User: What is the target?

Reply: It is a DUF1871 domain-containing protein from Acinetobacter, possibly just one domain of the full protein. The site is mostly helical, with acidic side chains around a hydrophobic patch.

User: The binder is a nanobody. Here are the starting sequences.

Target: MNTEDKSDFFIHQLHEILLKDWDPKNIQKKPEFEDEYDSYIEDLLDIFAEENASQTQIVELLLYIEDTLSLKPNEKRAVSVADKIWQAFEEFIS

Nanobody: QVQLVESGGGLVQPGRSLRLSCAASGYKGNFLFSAWYRQAPGKQRELVASILLNGETDYADSVKGRFTISRDNGKNTVYLQMNSLKPEDTAVYYCNVFRPLYWGQGTQVTVSS

Folding the sequences together gives this model.
Amino acid sequence: MNTEDKSDFFIHQLHEILLKDWDPKNIQKKPEFEDEYDSYIEDLLDIFAEENASQTQIVELLLYIEDTLSLKPNEKRAVSVADKIWQAFEEFIS
Amino acid sequence: QVQLVESGGGLVQPGRSLRLSCAASGYKGNFLFSAWYRQAPGKQRELVASILLNGETDYADSVKGRFTISRDNGKNTVYLQMNSLKPEDTAVYYCNVFRPLYWGQGTQVTVSS
Repeated sequence: MNTEDKSDFFIHQLHEILLKDWDPKNIQKKPEFEDEYDSYIEDLLDIFAEENASQTQIVELLLYIEDTLSLKPNEKRAVSVADKIWQAFEEFIS
Repeated sequence: QVQLVESGGGLVQPGRSLRLSCAASGYKGNFLFSAWYRQAPGKQRELVASILLNGETDYADSVKGRFTISRDNGKNTVYLQMNSLKPEDTAVYYCNVFRPLYWGQGTQVTVSS
């Protein structure tokens, strides 16, 4: 897989994880809203760009967003989703 | 918010060199993926060169041995060194960081006698 394909695949994985595994607004069955979480991919990429990136930072980001959306924070989901996101990042940099 | 600014384009004679720069304002950290694309009039946009965080690079066959992508970790800048330019390299060159999120507005490169 070339570098462009690796980059596209990583972005696709983040999109899918946010929409299908996280989905705090429960919108995955509404295709007109499939891009609702795309701006949060930028926030994830900012975390990964730091030399001290950590899985804990992803958990904190997800809980922060849930709070800003006036949703009940779901720590168990945030931990599980952050683990999937972190695994995607480890695959990307391998 | 990240903004990409390309510079270094211009009009040059065949056989000459240009160095394109792509500066990411508002971005602090390492580039996870960076690429240069180009689009000539009437043609589809094509990948020219790309570089991953781990240093892995790819080049279009038409530019191998003539173009080099590189980055400066301290300046949040990606470069494209273009040597031995040909009229066929004439295009608008676009910088990209993580498709589809961040694209620059493009810089014109014209190679003409």

How should I read the results?

Reply: The structures and the effects on binding all come from prediction, so treat them as plausible estimates rather than measurements. Residues are numbered sequentially along each chain. Each candidate is compared with the parent, the best design up to that point.

User: What does Arg99→Leu do in the nanobody's CDR3?

Reply: The starting design has no reliable placement on the target, so Arg99 has no contacts to report. The candidate underperforms in silico. Its placement is equally uncertain, leaving no structural explanation.

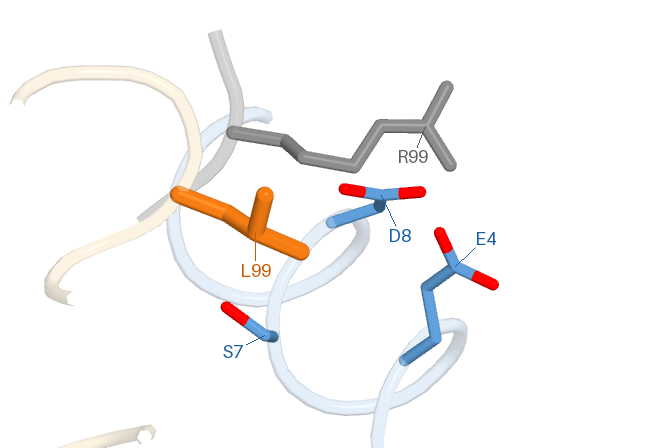
Arg99→Leu near target Glu4, Ser7 and Asp8, with the old side chain gray, the new one orange and target residues blue. Only one of the repeated predictions is pictured each time, with dashes for its possible hydrogen bonds; the text follows the consensus of the predictions, so the two can differ.

User: And Arg99→Trp?

Reply: This replaces the same unplaced arginine with a large aromatic. Predicted binding is about the same, and the nanobody still finds no settled position. Neither hydrophobic replacement helps, so the starting design remains the parent.

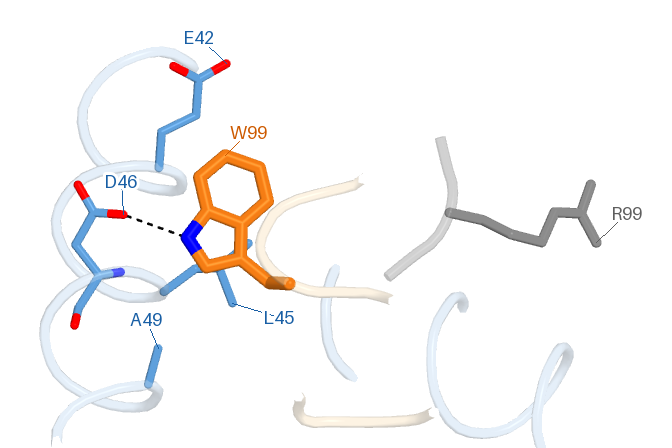
Arg99→Trp with target Glu42, Leu45, Asp46 and Ala49, the old binder overlaid on the new pose.

User: What about Leu101→Lys, also in CDR3?

Reply: Leu101 likewise has no dependable contacts. The candidate is a better predicted binder and becomes the parent. A defined pose emerges, with Lys101 lying against target Glu42 and forming a salt bridge to it. A positive charge probably helps orient the loop on this acidic surface.

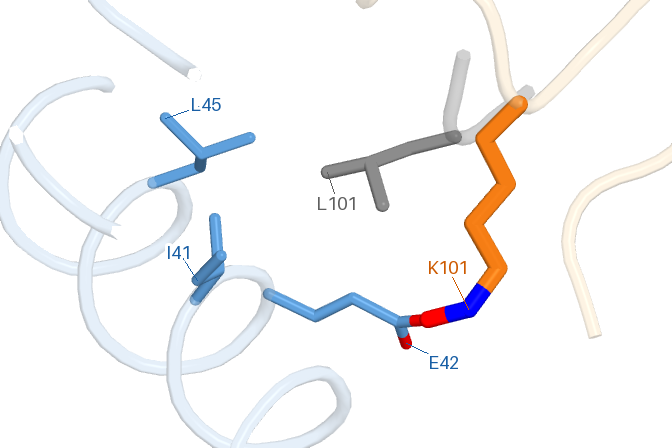
Leu101→Lys with target Ile41, Glu42 and Leu45.

User: How does Phe33→Tyr fare in CDR1?

Reply: Phe33 rests against target Thr3, Glu4 and Ser7. The candidate underperforms by a wide margin in silico, and the pose becomes uncertain. Tyrosine adds only a hydroxyl, which suggests that the ring sits where there is no room or hydrogen-bond partner for one.

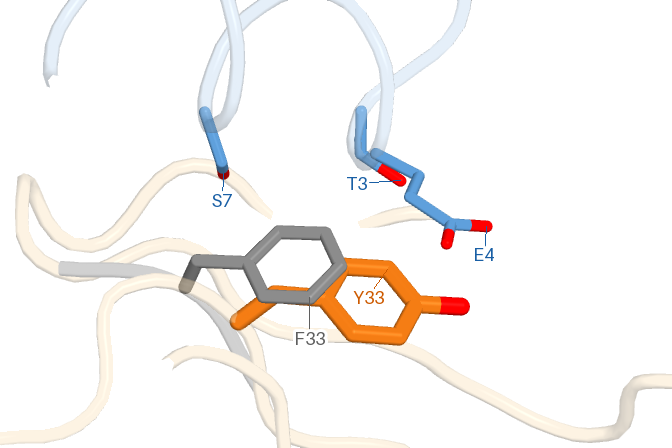
Phe33→Tyr with target Thr3, Glu4 and Ser7.

User: What happens with Leu53→Trp in CDR2?

Reply: Leu53 contacts target Phe89. The mutation makes little difference in silico, so the parent stays. Trp53 reaches target Phe92 and Ile93, and nanobody Phe98 picks up target Ser7 and Phe92. However, nanobody Leu32 trades Phe92 for Ala49, and Arg99 loses its salt bridge to target Asp8. The gains and losses may simply cancel.

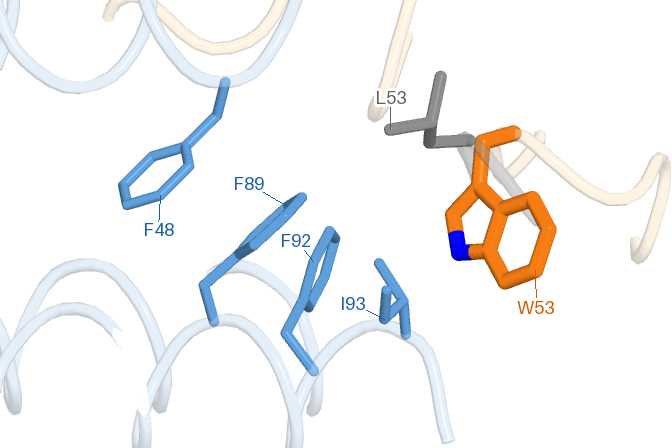
Leu53→Trp with target Phe48, Phe89, Phe92 and Ile93.

User: And Asn30→Arg in CDR1?

Reply: The backbone of Asn30 hydrogen-bonds to the backbone of target Ala49. This candidate outperforms the parent in silico and replaces it. Arg30 keeps that bond, packs against Ala49 and adds hydrogen bonds to the backbone of target Phe48, Ala49 and Glu50. A helix ends here, and arginine's long, positive side chain is well suited to capping the exposed carbonyls, which may explain the gain. Nanobody Arg99 also switches its salt bridge from target Asp8 to Asp46.

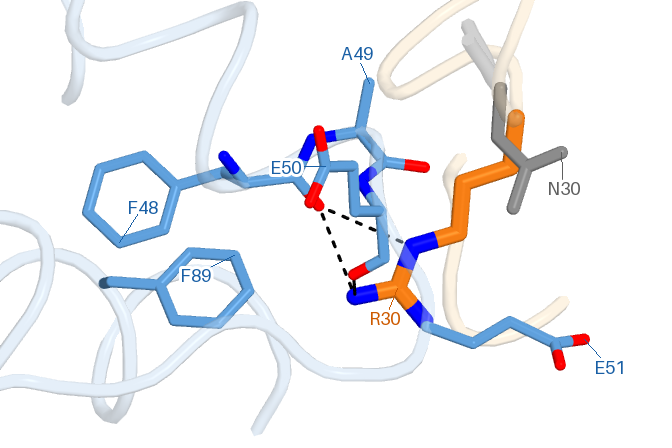
Asn30→Arg with target Phe48, Ala49, Glu50, Glu51 and Phe89.

User: What does Leu32→Trp do in the same loop?

Reply: Leu32 sits in the hydrophobic patch, against target Leu45, Phe48 and Phe92. The result is a much poorer predicted binder, with no trustworthy pose. The indole is probably too bulky for the space that leucine fills.

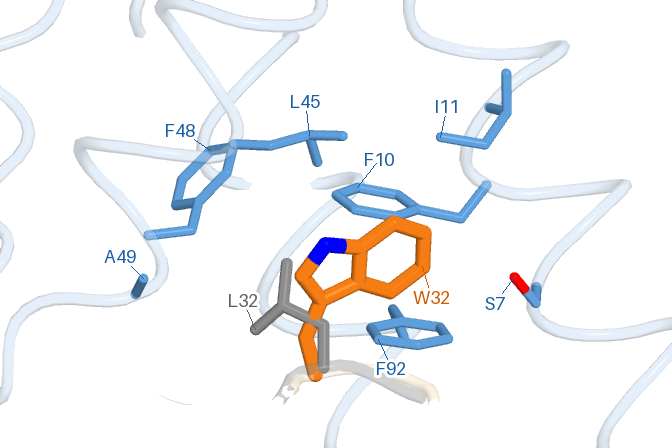
Leu32→Trp with target Ser7, Phe10, Ile11, Leu45, Phe48, Ala49 and Phe92.

User: How about Thr57→Tyr in CDR2?

Reply: Thr57 only grazes target Thr3. The candidate outperforms in silico, so Tyr57 is carried forward. The tyrosine also just brushes Thr3, and neighbouring nanobody Glu56 stops packing against that residue. These contacts do not explain the gain.

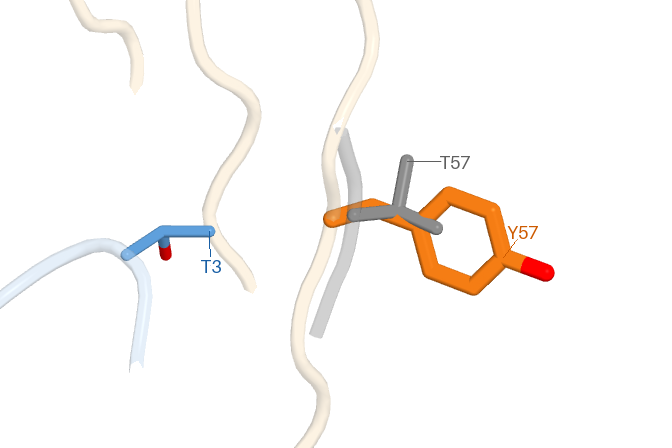
Thr57→Tyr with target Thr3.

User: What about Leu53→Tyr?

Reply: In the current parent, Leu53 makes only slight contact with target Ile93. Tyrosine gives a poorer predicted binder. It packs against target Phe92 and Ile93 and hydrogen-bonds to the Ile93 backbone. Meanwhile, nanobody Arg30 loses its hold on the Phe48 backbone and Glu51, and Leu32 leaves target Leu45. As with tryptophan, a ring here seems to win local contacts at the expense of others.

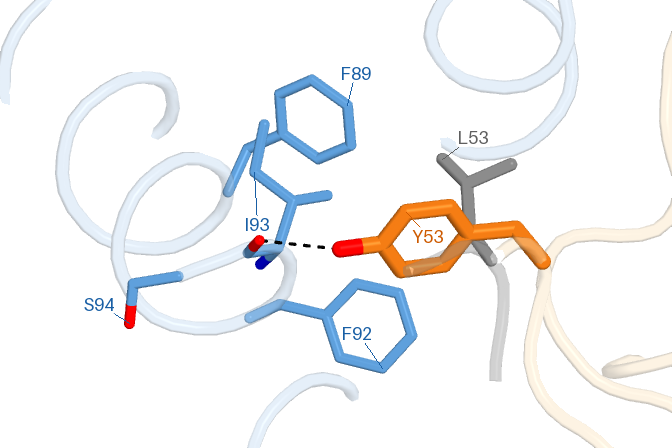
Leu53→Tyr with target Phe89, Phe92, Ile93 and Ser94.

User: And Leu32→Phe?

Reply: Leu32 now lies against target Leu45, Phe48 and Ala49. The candidate underperforms badly in silico. Phe32 keeps those partners and adds target Phe92, while Lys101 gains a salt bridge to target Glu42. But nanobody Phe98 comes away from target Ser7, Phe10 and Ile11. Together with the tryptophan result, this suggests that an aromatic at position 32 crowds the interface.

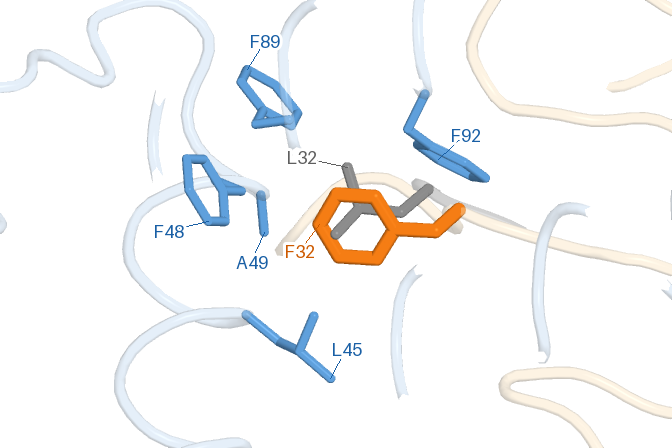
Leu32→Phe with target Leu45, Phe48, Ala49, Phe89 and Phe92.

User: What does Tyr102→Arg do in CDR3?

Reply: Tyr102 leans on target Glu42. The candidate is about level with the parent in silico and is not kept. Despite the nearby negative charge, Arg102 makes no consistent contact with the target.

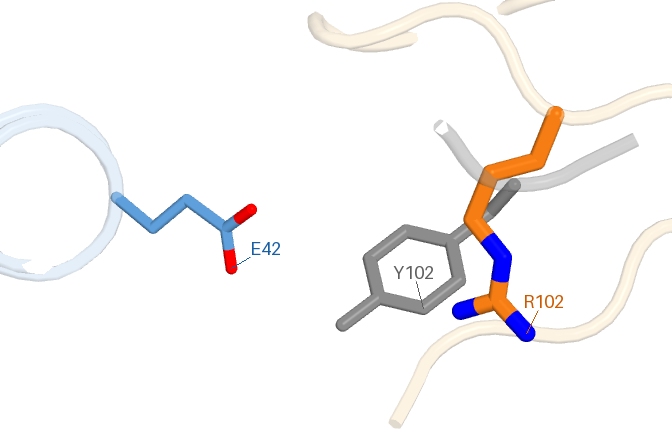
Tyr102→Arg with target Glu42.

User: What happens with Gly29→Ile in CDR1?

Reply: Gly29 lightly touches target Ala49. The candidate is a far poorer predicted binder and cannot be placed reliably. Glycine may allow a backbone shape or a close approach that branched isoleucine prevents, right beside the Arg30 contacts.

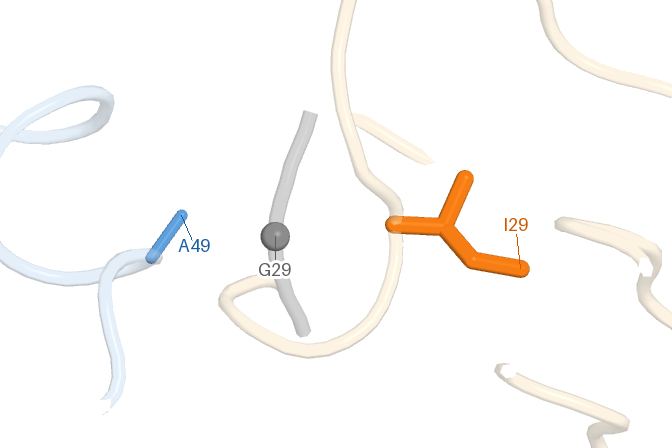
Gly29→Ile with target Ala49, the variant overlaid on the earlier design's pose.

User: And Phe98→Gly in CDR3?

Reply: Phe98 packs against target Ser7, Phe10, Ile11, Leu45 and Phe92. The candidate outperforms in silico and becomes the parent. Gly98 merely skims Ser7, Ile11 and Leu45. Nanobody Tyr27 gains contact with target Ala49, while Leu32 loses Leu45. Removing the ring might relieve crowding or let CDR3 bend differently, but the contacts alone do not account for the improvement.

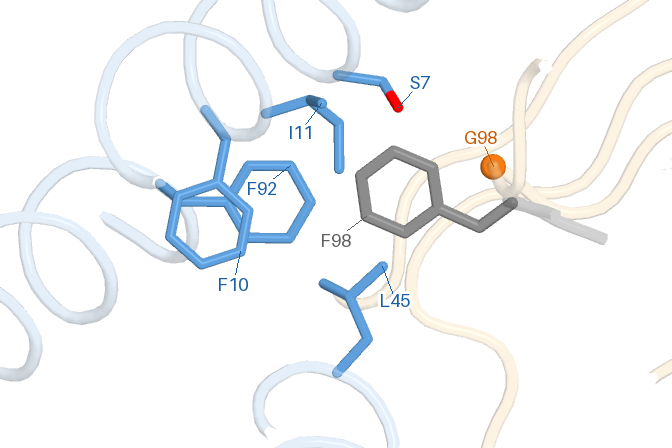
Phe98→Gly with target Ser7, Phe10, Ile11, Leu45 and Phe92.

User: How does Arg30→Thr fare?

Reply: Arg30 hydrogen-bonds to the backbone of target Phe48, Ala49 and Glu50, and packs against Ala49 and Glu51. With threonine, the design is a much poorer predicted binder. The pose shifts: Thr30 still touches Ala49, but its hydrogen bonds go to target Asp46. Nanobody Leu32 slides from target Phe48 toward Ser7, Phe10 and Ile11, while Tyr27 loses Ala49 and framework Tyr37 loses target Glu4. Threonine is probably too short to cap the helix from the parent's position.

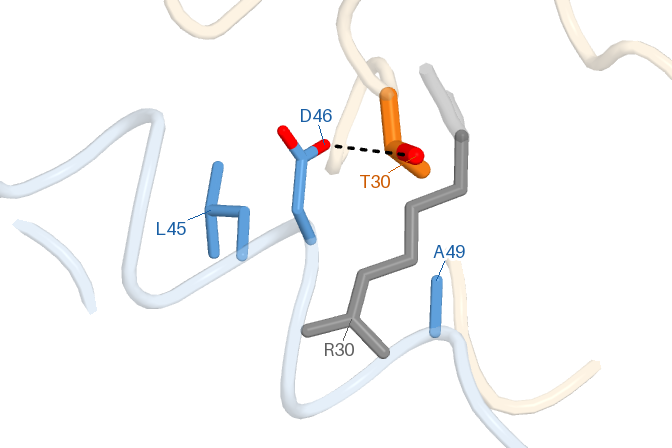
Arg30→Thr with target Leu45, Asp46 and Ala49, the old binder overlaid on the new pose.

User: And Arg30→Ser?

Reply: This removes the same arginine from the helix end around target Ala49. It too underperforms heavily in silico. Ser30 is left hydrogen-bonding through its backbone to target Asp46. Despite some new packing elsewhere, nanobody Arg99 loses its salt bridge to Asp46, Asp58 its hydrogen bond to target Thr3, and Tyr37 its contact with Glu4. Arginine has now beaten asparagine, threonine and serine in the predictions, suggesting that reach and charge matter here.

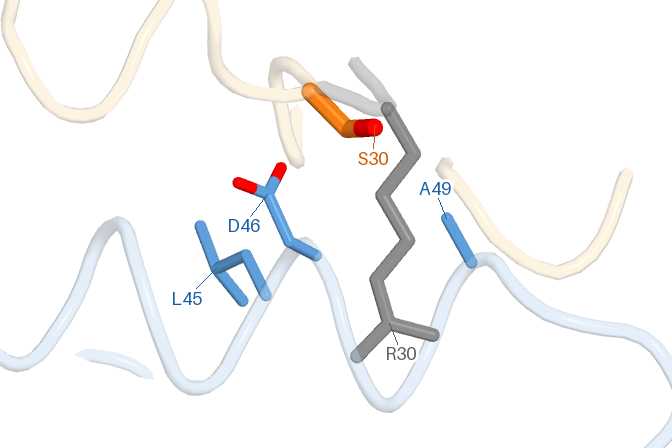
Arg30→Ser with target Leu45, Asp46 and Ala49, the old binder overlaid on the new pose.

User: What about Tyr57→Phe together with Tyr102→Arg?

Reply: In this parent, Tyr57 grazes target Thr3 and Tyr102 grazes target Glu42. The pair yields a better predicted binder, and both mutations are kept. Phe57 remains marginal at Thr3, while Arg102 packs against Glu42 and forms a salt bridge with it. Nanobody Leu32 gains target Ala49, and Pro100 gains target Ile11. The salt bridge is a plausible contributor, but Tyr102→Arg alone made no difference in an earlier parent, so neither mutation can be given the credit.

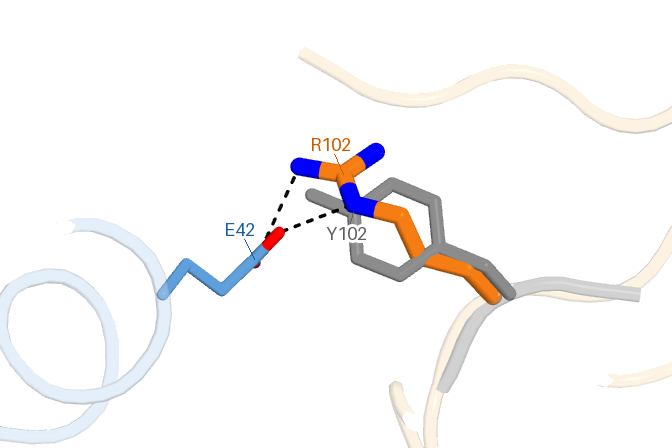
Tyr102→Arg with target Glu42.

User: Which design is best overall?

Reply: That last candidate, which carries Asn30→Arg, Thr57→Phe, Phe98→Gly, Leu101→Lys and Tyr102→Arg relative to the start. It is a far better predicted binder than the starting nanobody, and its interface is modelled with confidence.

Final nanobody: QVQLVESGGGLVQPGRSLRLSCAASGYKGRFLFSAWYRQAPGKQRELVASILLNGEFDYADSVKGRFTISRDNGKNTVYLQMNSLKPEDTAVYYCNVGRPKRWGQGTQVTVSS

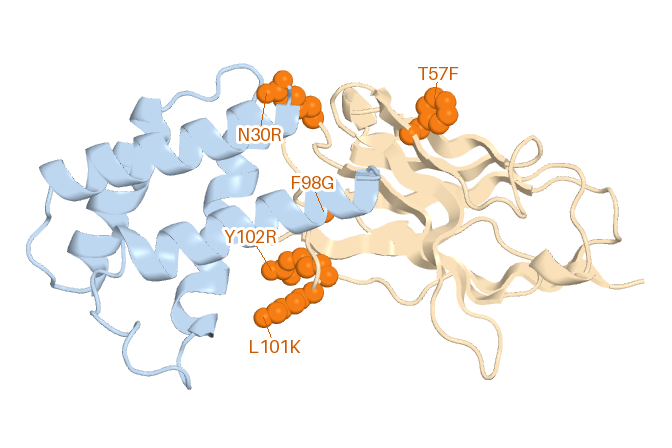
The whole final complex, with the target pale blue, the nanobody pale orange and side chains that differ from the start shown as orange spheres.

User: So what does this target want from a binder?

Reply: The predictions favor positive side chains facing its acidic helix. In the final model, nanobody Arg99 pairs with target Glu42 and Asp46, Lys101 with Asp38, and Arg102 with Glu42. They also favor arginine at nanobody position 30, reaching the backbone at the helix end around target Phe48 and Ala49.

The hydrophobic patch appears to want a modest fit: leucine at position 32 against target Phe48, Ala49 and Phe92, with glycine preferred over phenylalanine at 98. Near the target's N-terminus, nanobody Phe33 covers Thr3, Glu4 and Ser7. Around it, Ser50 and Asp58 hydrogen-bond to target Thr3, Tyr37 hydrogen-bonds to Glu4, and Glu56 pairs with Lys6, though these supporting positions are untested. An aromatic at 57 is favored for reasons that remain unclear.

The predictions argue against aromatics at nanobody position 32, tyrosine at 33, isoleucine at 29 and short polar side chains at 30. Larger rings at 53 bring no net benefit, a reminder that extra contacts at one position can cost the fit elsewhere.